Q: What surface does this nanobody cover on its target, a YCII-related domain-containing protein from the Terrabacteria group?

Target: MPAPPRQPDDNLGRSPPDHLTGDSEGTNNQMPTFMAIITYGDRAIRDTARPRHREYLQHLLDTGKLHESGPFTDDSGAAIVYRAADEAEARSLLENDPYSQDGALAESRLVEWNILFSSRA

Starting nanobody: EVQLQASGGGLVQPGGSLRLSCAASGIISRILAMSWYRQAPGKQREVVATIARHGTAYYQDSVEGRFTISRDMAKNTVYLQMNSLKPEDTAVYFCNAFVSGRLMRRYWGQGTQVTVSS

Structure prediction before any mutation:
């Protein structure tokens, strides 16, 4: 659902509690999503940092900044999808990850991701 | 861009000491972590030690207690103090930096040879 719209505000809060849909005429209250693909580096550093990495992601989830995350099954890396206002915030979220700060990664890349198809509501 | 210059290798007897240096230049404010790796002939390159921006140090089990990684922020230089050297420490040693940006990646310096032999 593209939303060029320049639009007026969502009228949240003007309705009975059960009306969670906005009256948006193209207004979209969802923050953009950004996908980070991280490639693991040294296993020992990663293993040491993993508890703090998981606490960090849990904190992002609890504060609405994490859409989803999970490691690849071949143990090569992970995808982390952030909710962020812009690329600068998303980059900061990735940089502040204990895996980034401790040097547990070989590389990572970050792209804005427009979710067009999802099985989730 | 980050450029790294490693130095300080040499020939030393078992039980001896060496200090490696890795001077960083370029956009050094974006460095998140710096590491020493080593590669012996016929073996894969392996991490020896890493120091994170916030100061936490990590060591490979085989060198912990013998090697110390440290950083001089004023000189933008990372050191590896290698004590109680053993023949199995013989390798080419490389430094690298994990650098932030739109694409986060490692930049590698040239290697410096360390040989531990009587």

A: CDR3 lies along the target strand from A106 to L110 and the helix bearing L94 and E95. CDR1 and CDR2 meet target S100 to D102, while CDR2 and the framework reach the area of target D42 and I45. Numbering is sequential along each chain, not an antibody scheme. All structures and binding changes here are computed, with no confirmation by measurement.

Q: Is the Y58K mutant predicted to be the better binder?

A: No, predicted far worse than the parent, our best design so far. In CDR2, Y58 rests against target I45, T48 and D102 and hydrogen-bonds to target R52 and D102. Lysine yields no reliable pose, perhaps because it loses the ring and brings positive charge near an arginine.

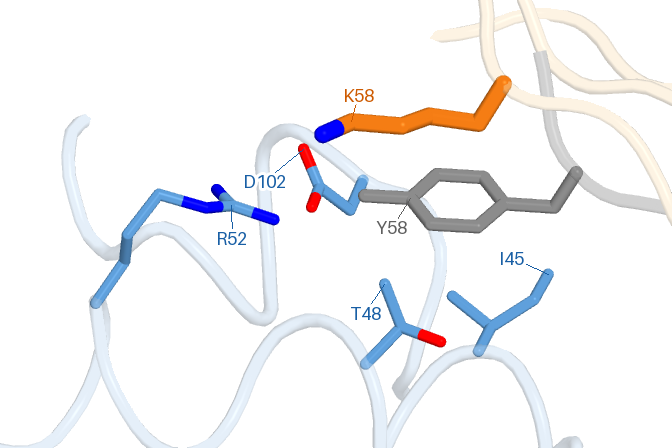
Y58K near target I45, T48, R52 and D102, with the old side chain gray, the new one orange and target residues blue. Only one of the repeated predictions is pictured each time, with dashes for its possible hydrogen bonds; the text counts only contacts that most of the models share.

Q: Does R102T+R106D make the binder stick better?

A: No, predicted binding is much worse. In CDR3, R102 forms a salt bridge with target E87, and R106 hydrogen-bonds to the backbone of target G103 and L105. The mutant cannot be placed confidently, and neither edit can be blamed alone.

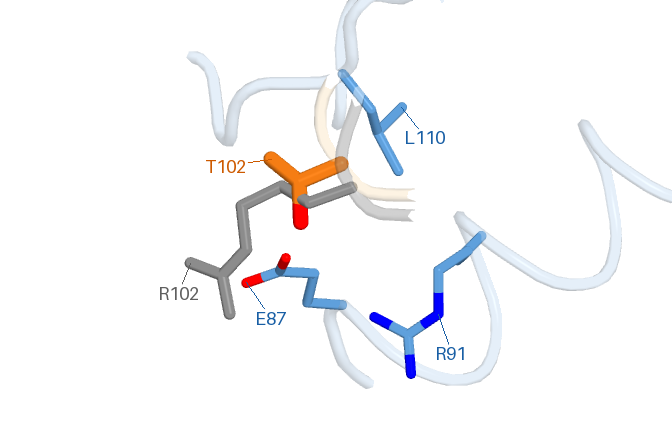
R102T overlaid on the parent's pose, near target E87, R91 and L110.

Q: Tell me if G101R compromises binding.

A: Yes, severely, in the prediction. This CDR3 glycine only grazes target R91 and E95. Arginine leaves the pose uncertain; it may repel target R91, or the loop may need glycine's flexibility.

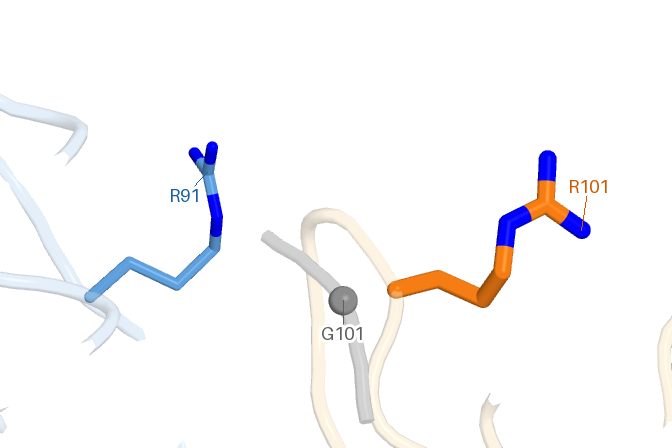
G101R overlaid on the parent's pose, beside target R91.

Q: Does F98Q+M104H improve binding, or is it a liability?

A: It's a large predicted liability. In CDR3, F98 contacts target S100, L105 and E107, while M104 lies on target L94 and E95 and pairs backbones with target S108. No dependable pose emerges, possibly because both replacements are more polar.

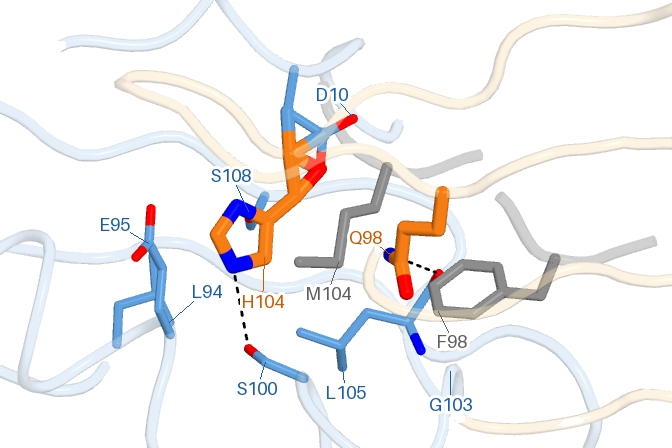
F98Q+M104H among target L94, E95, S100, L105 and S108.

Q: State whether L32V+R106I is favourable or unfavourable.

A: Strongly unfavourable, as modelled, with no clear pose. Valine shortens the CDR1 side chain touching target S100, and isoleucine cannot reproduce arginine's hydrogen bonds to target G103 and L105. Either could matter.

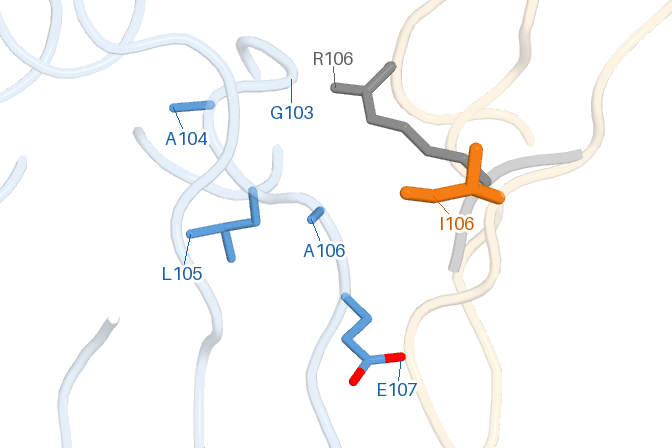
R106I overlaid on the parent's pose, along target G103 to E107.

Q: What happens to binding in the L32Q mutant?

A: It is predicted to go down. Packing against target S100 gives way to a hydrogen bond with target Q101. Binder R53 and M104 gain packing on target Q101 and S108 respectively, but that apparently does not compensate for the leucine.

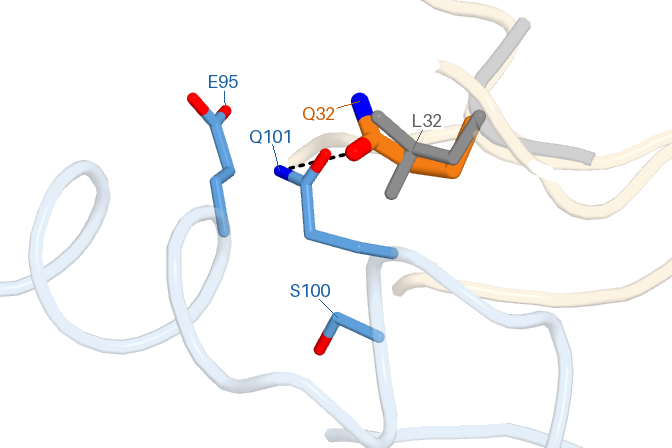
L32Q beside target E95, S100 and Q101.

Q: Is A33K predicted to bind better?

A: No, far worse. A33 in CDR1 sits just within reach of target Q101, D102 and G103. The mutant has no trustworthy pose, suggesting that lysine is too long for this space.

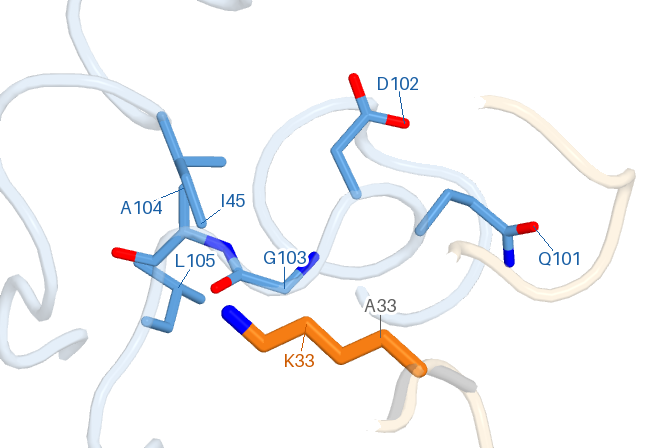
A33K overlaid on the parent's pose, near target I45 and Q101 to L105.

Q: Does R106D alone give a better grip on the target?

A: No, predicted binding falls sharply and the pose is unresolved. Aspartate cannot donate the hydrogen bonds that arginine offers the backbone of target G103 and L105, and its charge probably suits those carbonyl oxygens poorly.

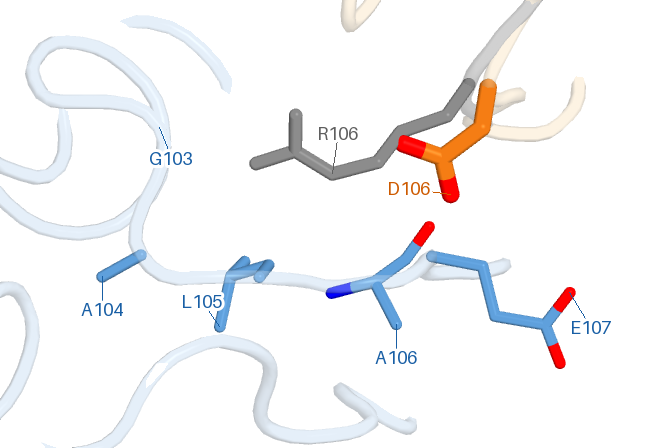
R106D overlaid on the parent's pose, along target G103 to E107.

Q: Tell me if M104L compromises binding.

A: Yes, it is predicted to suffer badly, with no convincing pose. Leucine is still hydrophobic, so the problem may be shape: its branched end may not lie across target L94 and E95 as methionine does.

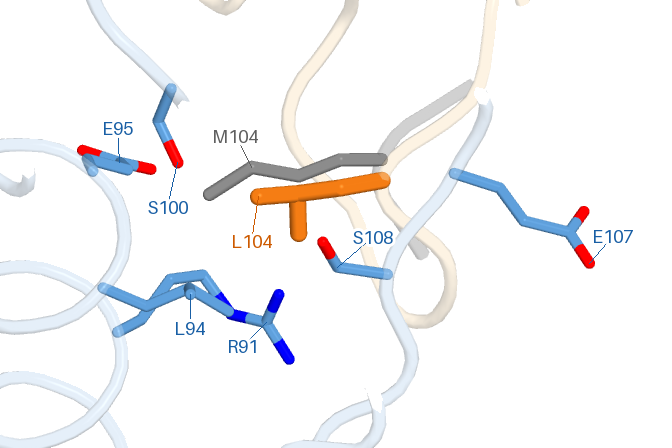
M104L among target R91, L94, E95 and S108.

Q: Is A33P+R106Q an improvement or a liability?

A: It improves predicted binding and becomes the parent. P33 packs against target Q101, D102 and G103, which alanine only brushes. Binder Q106 keeps the hydrogen bond to target L105's backbone, drops the one to G103 and rests on A106. Elsewhere, binder V47, L103 and M104 gain packing, while L32 and T50 lose some. The snugger fit may help, but this mutant cannot separate the two edits.

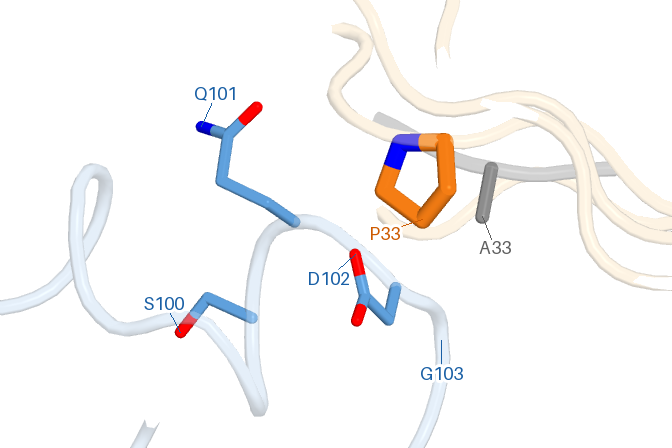
A33P beside target S100, Q101, D102 and G103.

Q: State whether A52R is favourable or unfavourable.

A: Favourable in the prediction, so it joins the parent. The CDR2 alanine hardly reaches target Q101 and D102, whereas arginine packs against the first and forms a salt bridge with the second. That seems to outweigh the nearby positive charge of the target's own R52. Binder Y37 also gains contact with target D42, while P33 and Y58 lose their packing on target G103 and T48 respectively.

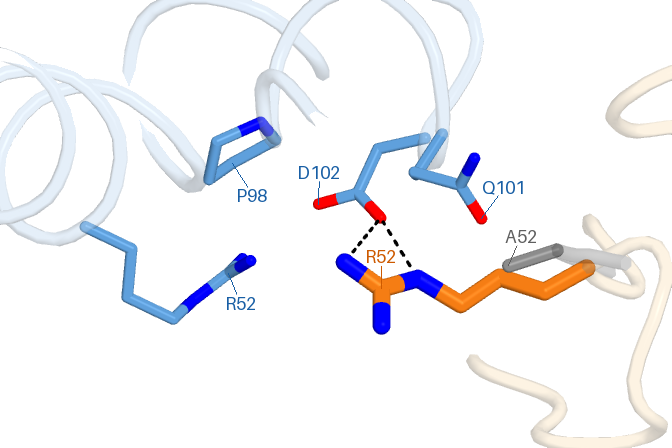
A52R among target R52, P98, Q101 and D102.

Q: What happens to binding with P33S?

A: It is expected to drop. Proline sits against target Q101 and D102, while serine only skims that stretch. Despite a new backbone hydrogen bond between binder V47 and target D42, the ring's packing or rigidity appears to be missed.

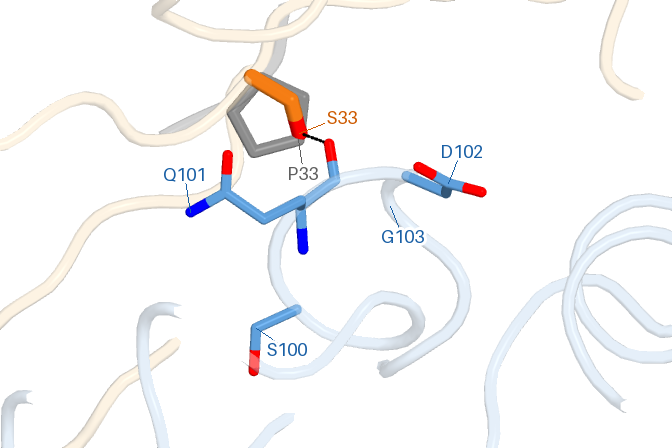
P33S beside target S100 to G103.

Q: Is F98L+M104N predicted to be the better binder?

A: No, much worse, and its placement is uncertain. Leucine offers less surface to target S100 and L105, and asparagine is short and polar where methionine covers target L94, E95 and S108. Both may contribute.

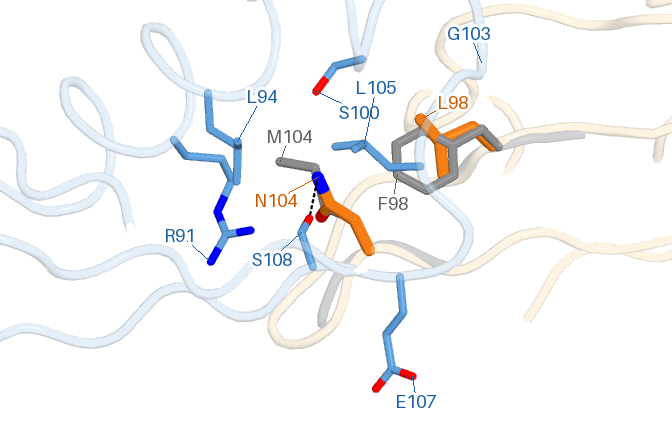
F98L+M104N among target L94, S100, L105 and S108.

Q: Does R53S+F98M make the binder stick better?

A: No, modelled binding is far weaker. In CDR2, S53 hydrogen-bonds to target Q101, which arginine scarcely contacts. Binder M98 keeps target L105 but loses target S100. Binder S100 and M104 also lose packing on target E95 and S108 respectively, so CDR3 may sit less well despite gains at binder P33 and Q106.

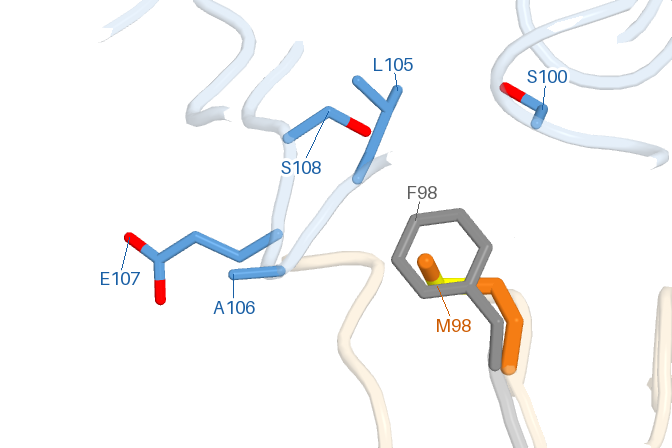
F98M near target S100 and L105 to S108.

Q: Tell me if P33K compromises binding.

A: Yes, the predicted loss is large. Proline's fit against target Q101 and D102 gives way to an undetermined pose. As with A33K, there seems to be too little room for lysine.

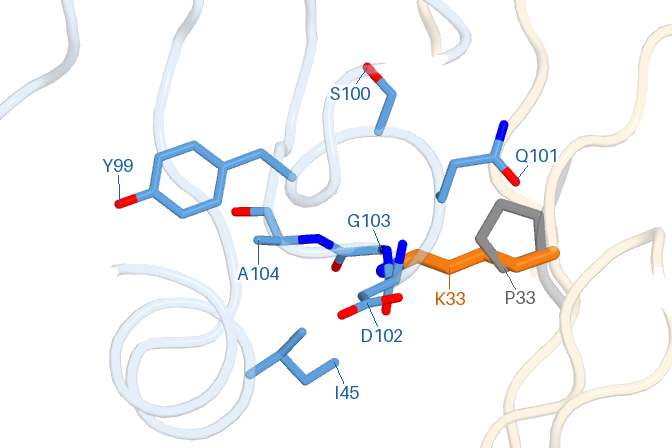
P33K overlaid on the parent's pose, near target I45 and Y99 to A104.

Q: Does P33L+R102M improve binding, or is it a liability?

A: It's a serious computed liability, without a reliable pose. Binder R102 now has only glancing contact with target R91, R109 and L110. Leucine crowding target Q101 and D102 is therefore plausible, though neither edit is isolated.

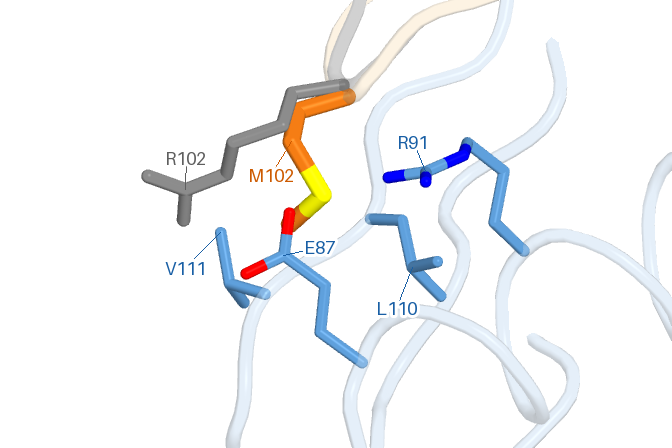
R102M near target E87, R91, L110 and V111.

Q: State whether M104F is favourable or unfavourable.

A: Predicted favourable, and it is carried forward. Phenylalanine retains the packing on target L94, E95 and S108 and the backbone hydrogen bond to S108, and adds target R91. A broad, flat ring may cover this surface in a way leucine cannot.

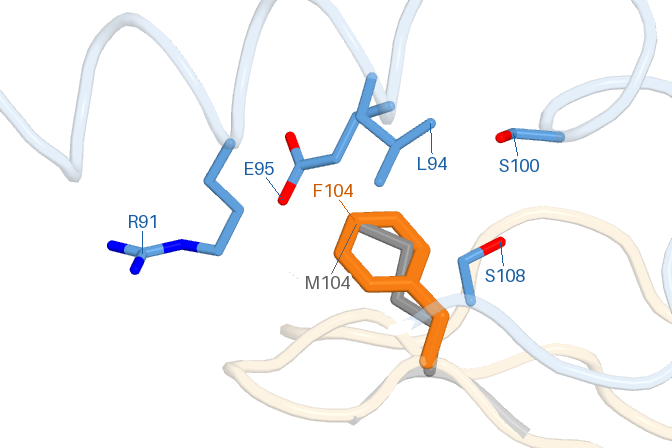
M104F among target R91, L94, E95, S100 and S108.

Q: What happens to binding with F98Q alone?

A: It is predicted to fall steeply. Glutamine contacts target G103 and L105 but gives up target S100 and E107. Extra contacts from binder Q106 to target G103 and L105 do not rescue it, suggesting that the large nonpolar ring matters.

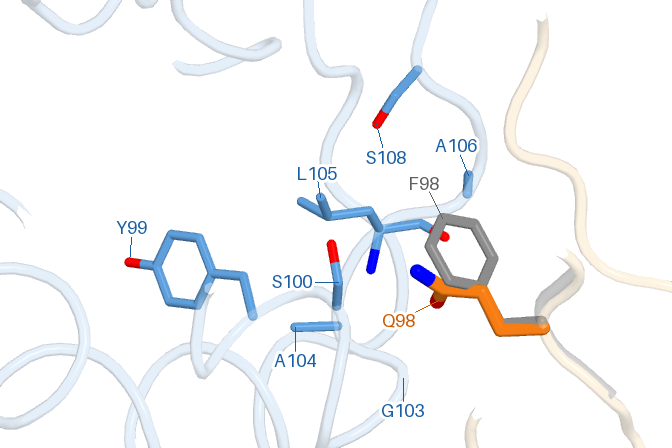
F98Q near target S100, G103, L105 and S108.

Q: Is L32M+P33A predicted to be the better binder?

A: No, predicted worse. Methionine keeps leucine's current contacts with target E95 and S100, but alanine makes only faint contact with target Q101 and D102. Binder R52 gains packing on target D102, yet losing proline may cost more, which would agree with P33S.

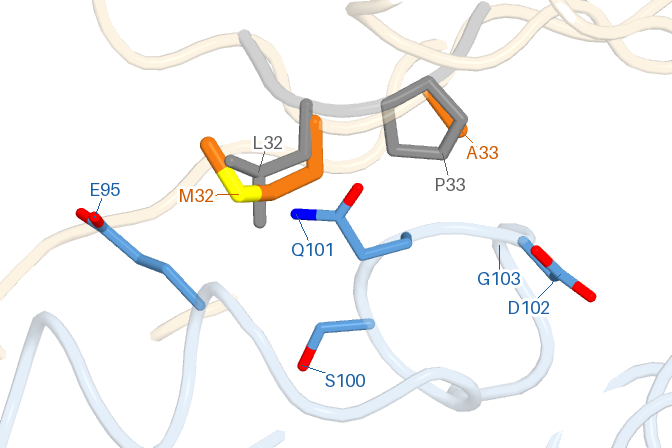
L32M+P33A beside target E95 and S100 to G103.

Q: Which design comes out best overall?

A: The one carrying A33P+A52R+M104F+R106Q, which has a confidently modelled interface and is predicted to bind far better than the start.

Final nanobody: EVQLQASGGGLVQPGGSLRLSCAASGIISRILPMSWYRQAPGKQREVVATIRRHGTAYYQDSVEGRFTISRDMAKNTVYLQMNSLKPEDTAVYFCNAFVSGRLFRQYWGQGTQVTVSS

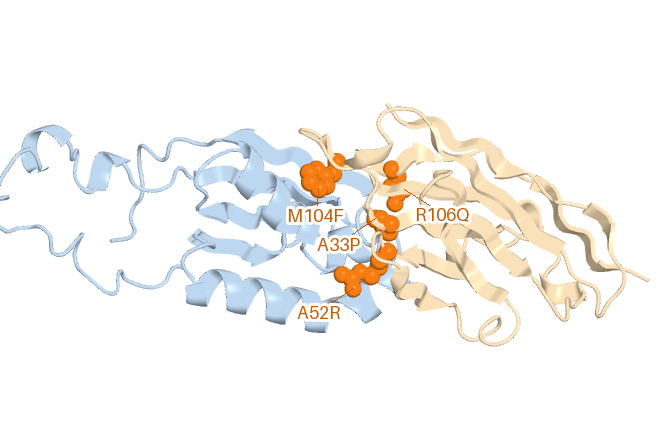
The whole final complex, with the target pale blue, the binder pale orange and side chains that differ from the start as orange spheres.

Q: What does this target want from a binder?

A: The predictions favour a CDR3 whose backbone, at binder positions 102, 104 and 106, pairs with target L110, S108 and A106. They favour aromatic rings alongside it, with binder F98 against target S100, L105 and E107, and binder F104 across target R91, L94 and E95. Binder position 106 appears to need a hydrogen-bond donor, such as glutamine or arginine, for the target backbone.

Around target Q101 and D102, they prefer a compact proline at binder position 33 and a salt-bridging arginine at 52, with leucine retained nearby at 32. They argue against lysine at binder positions 33 or 58, although Y58 is not among the main final contacts. Also best avoided in the binder are glutamine at 32 or 98, arginine at 101, aspartate at 106 and even the seemingly conservative leucine at 104.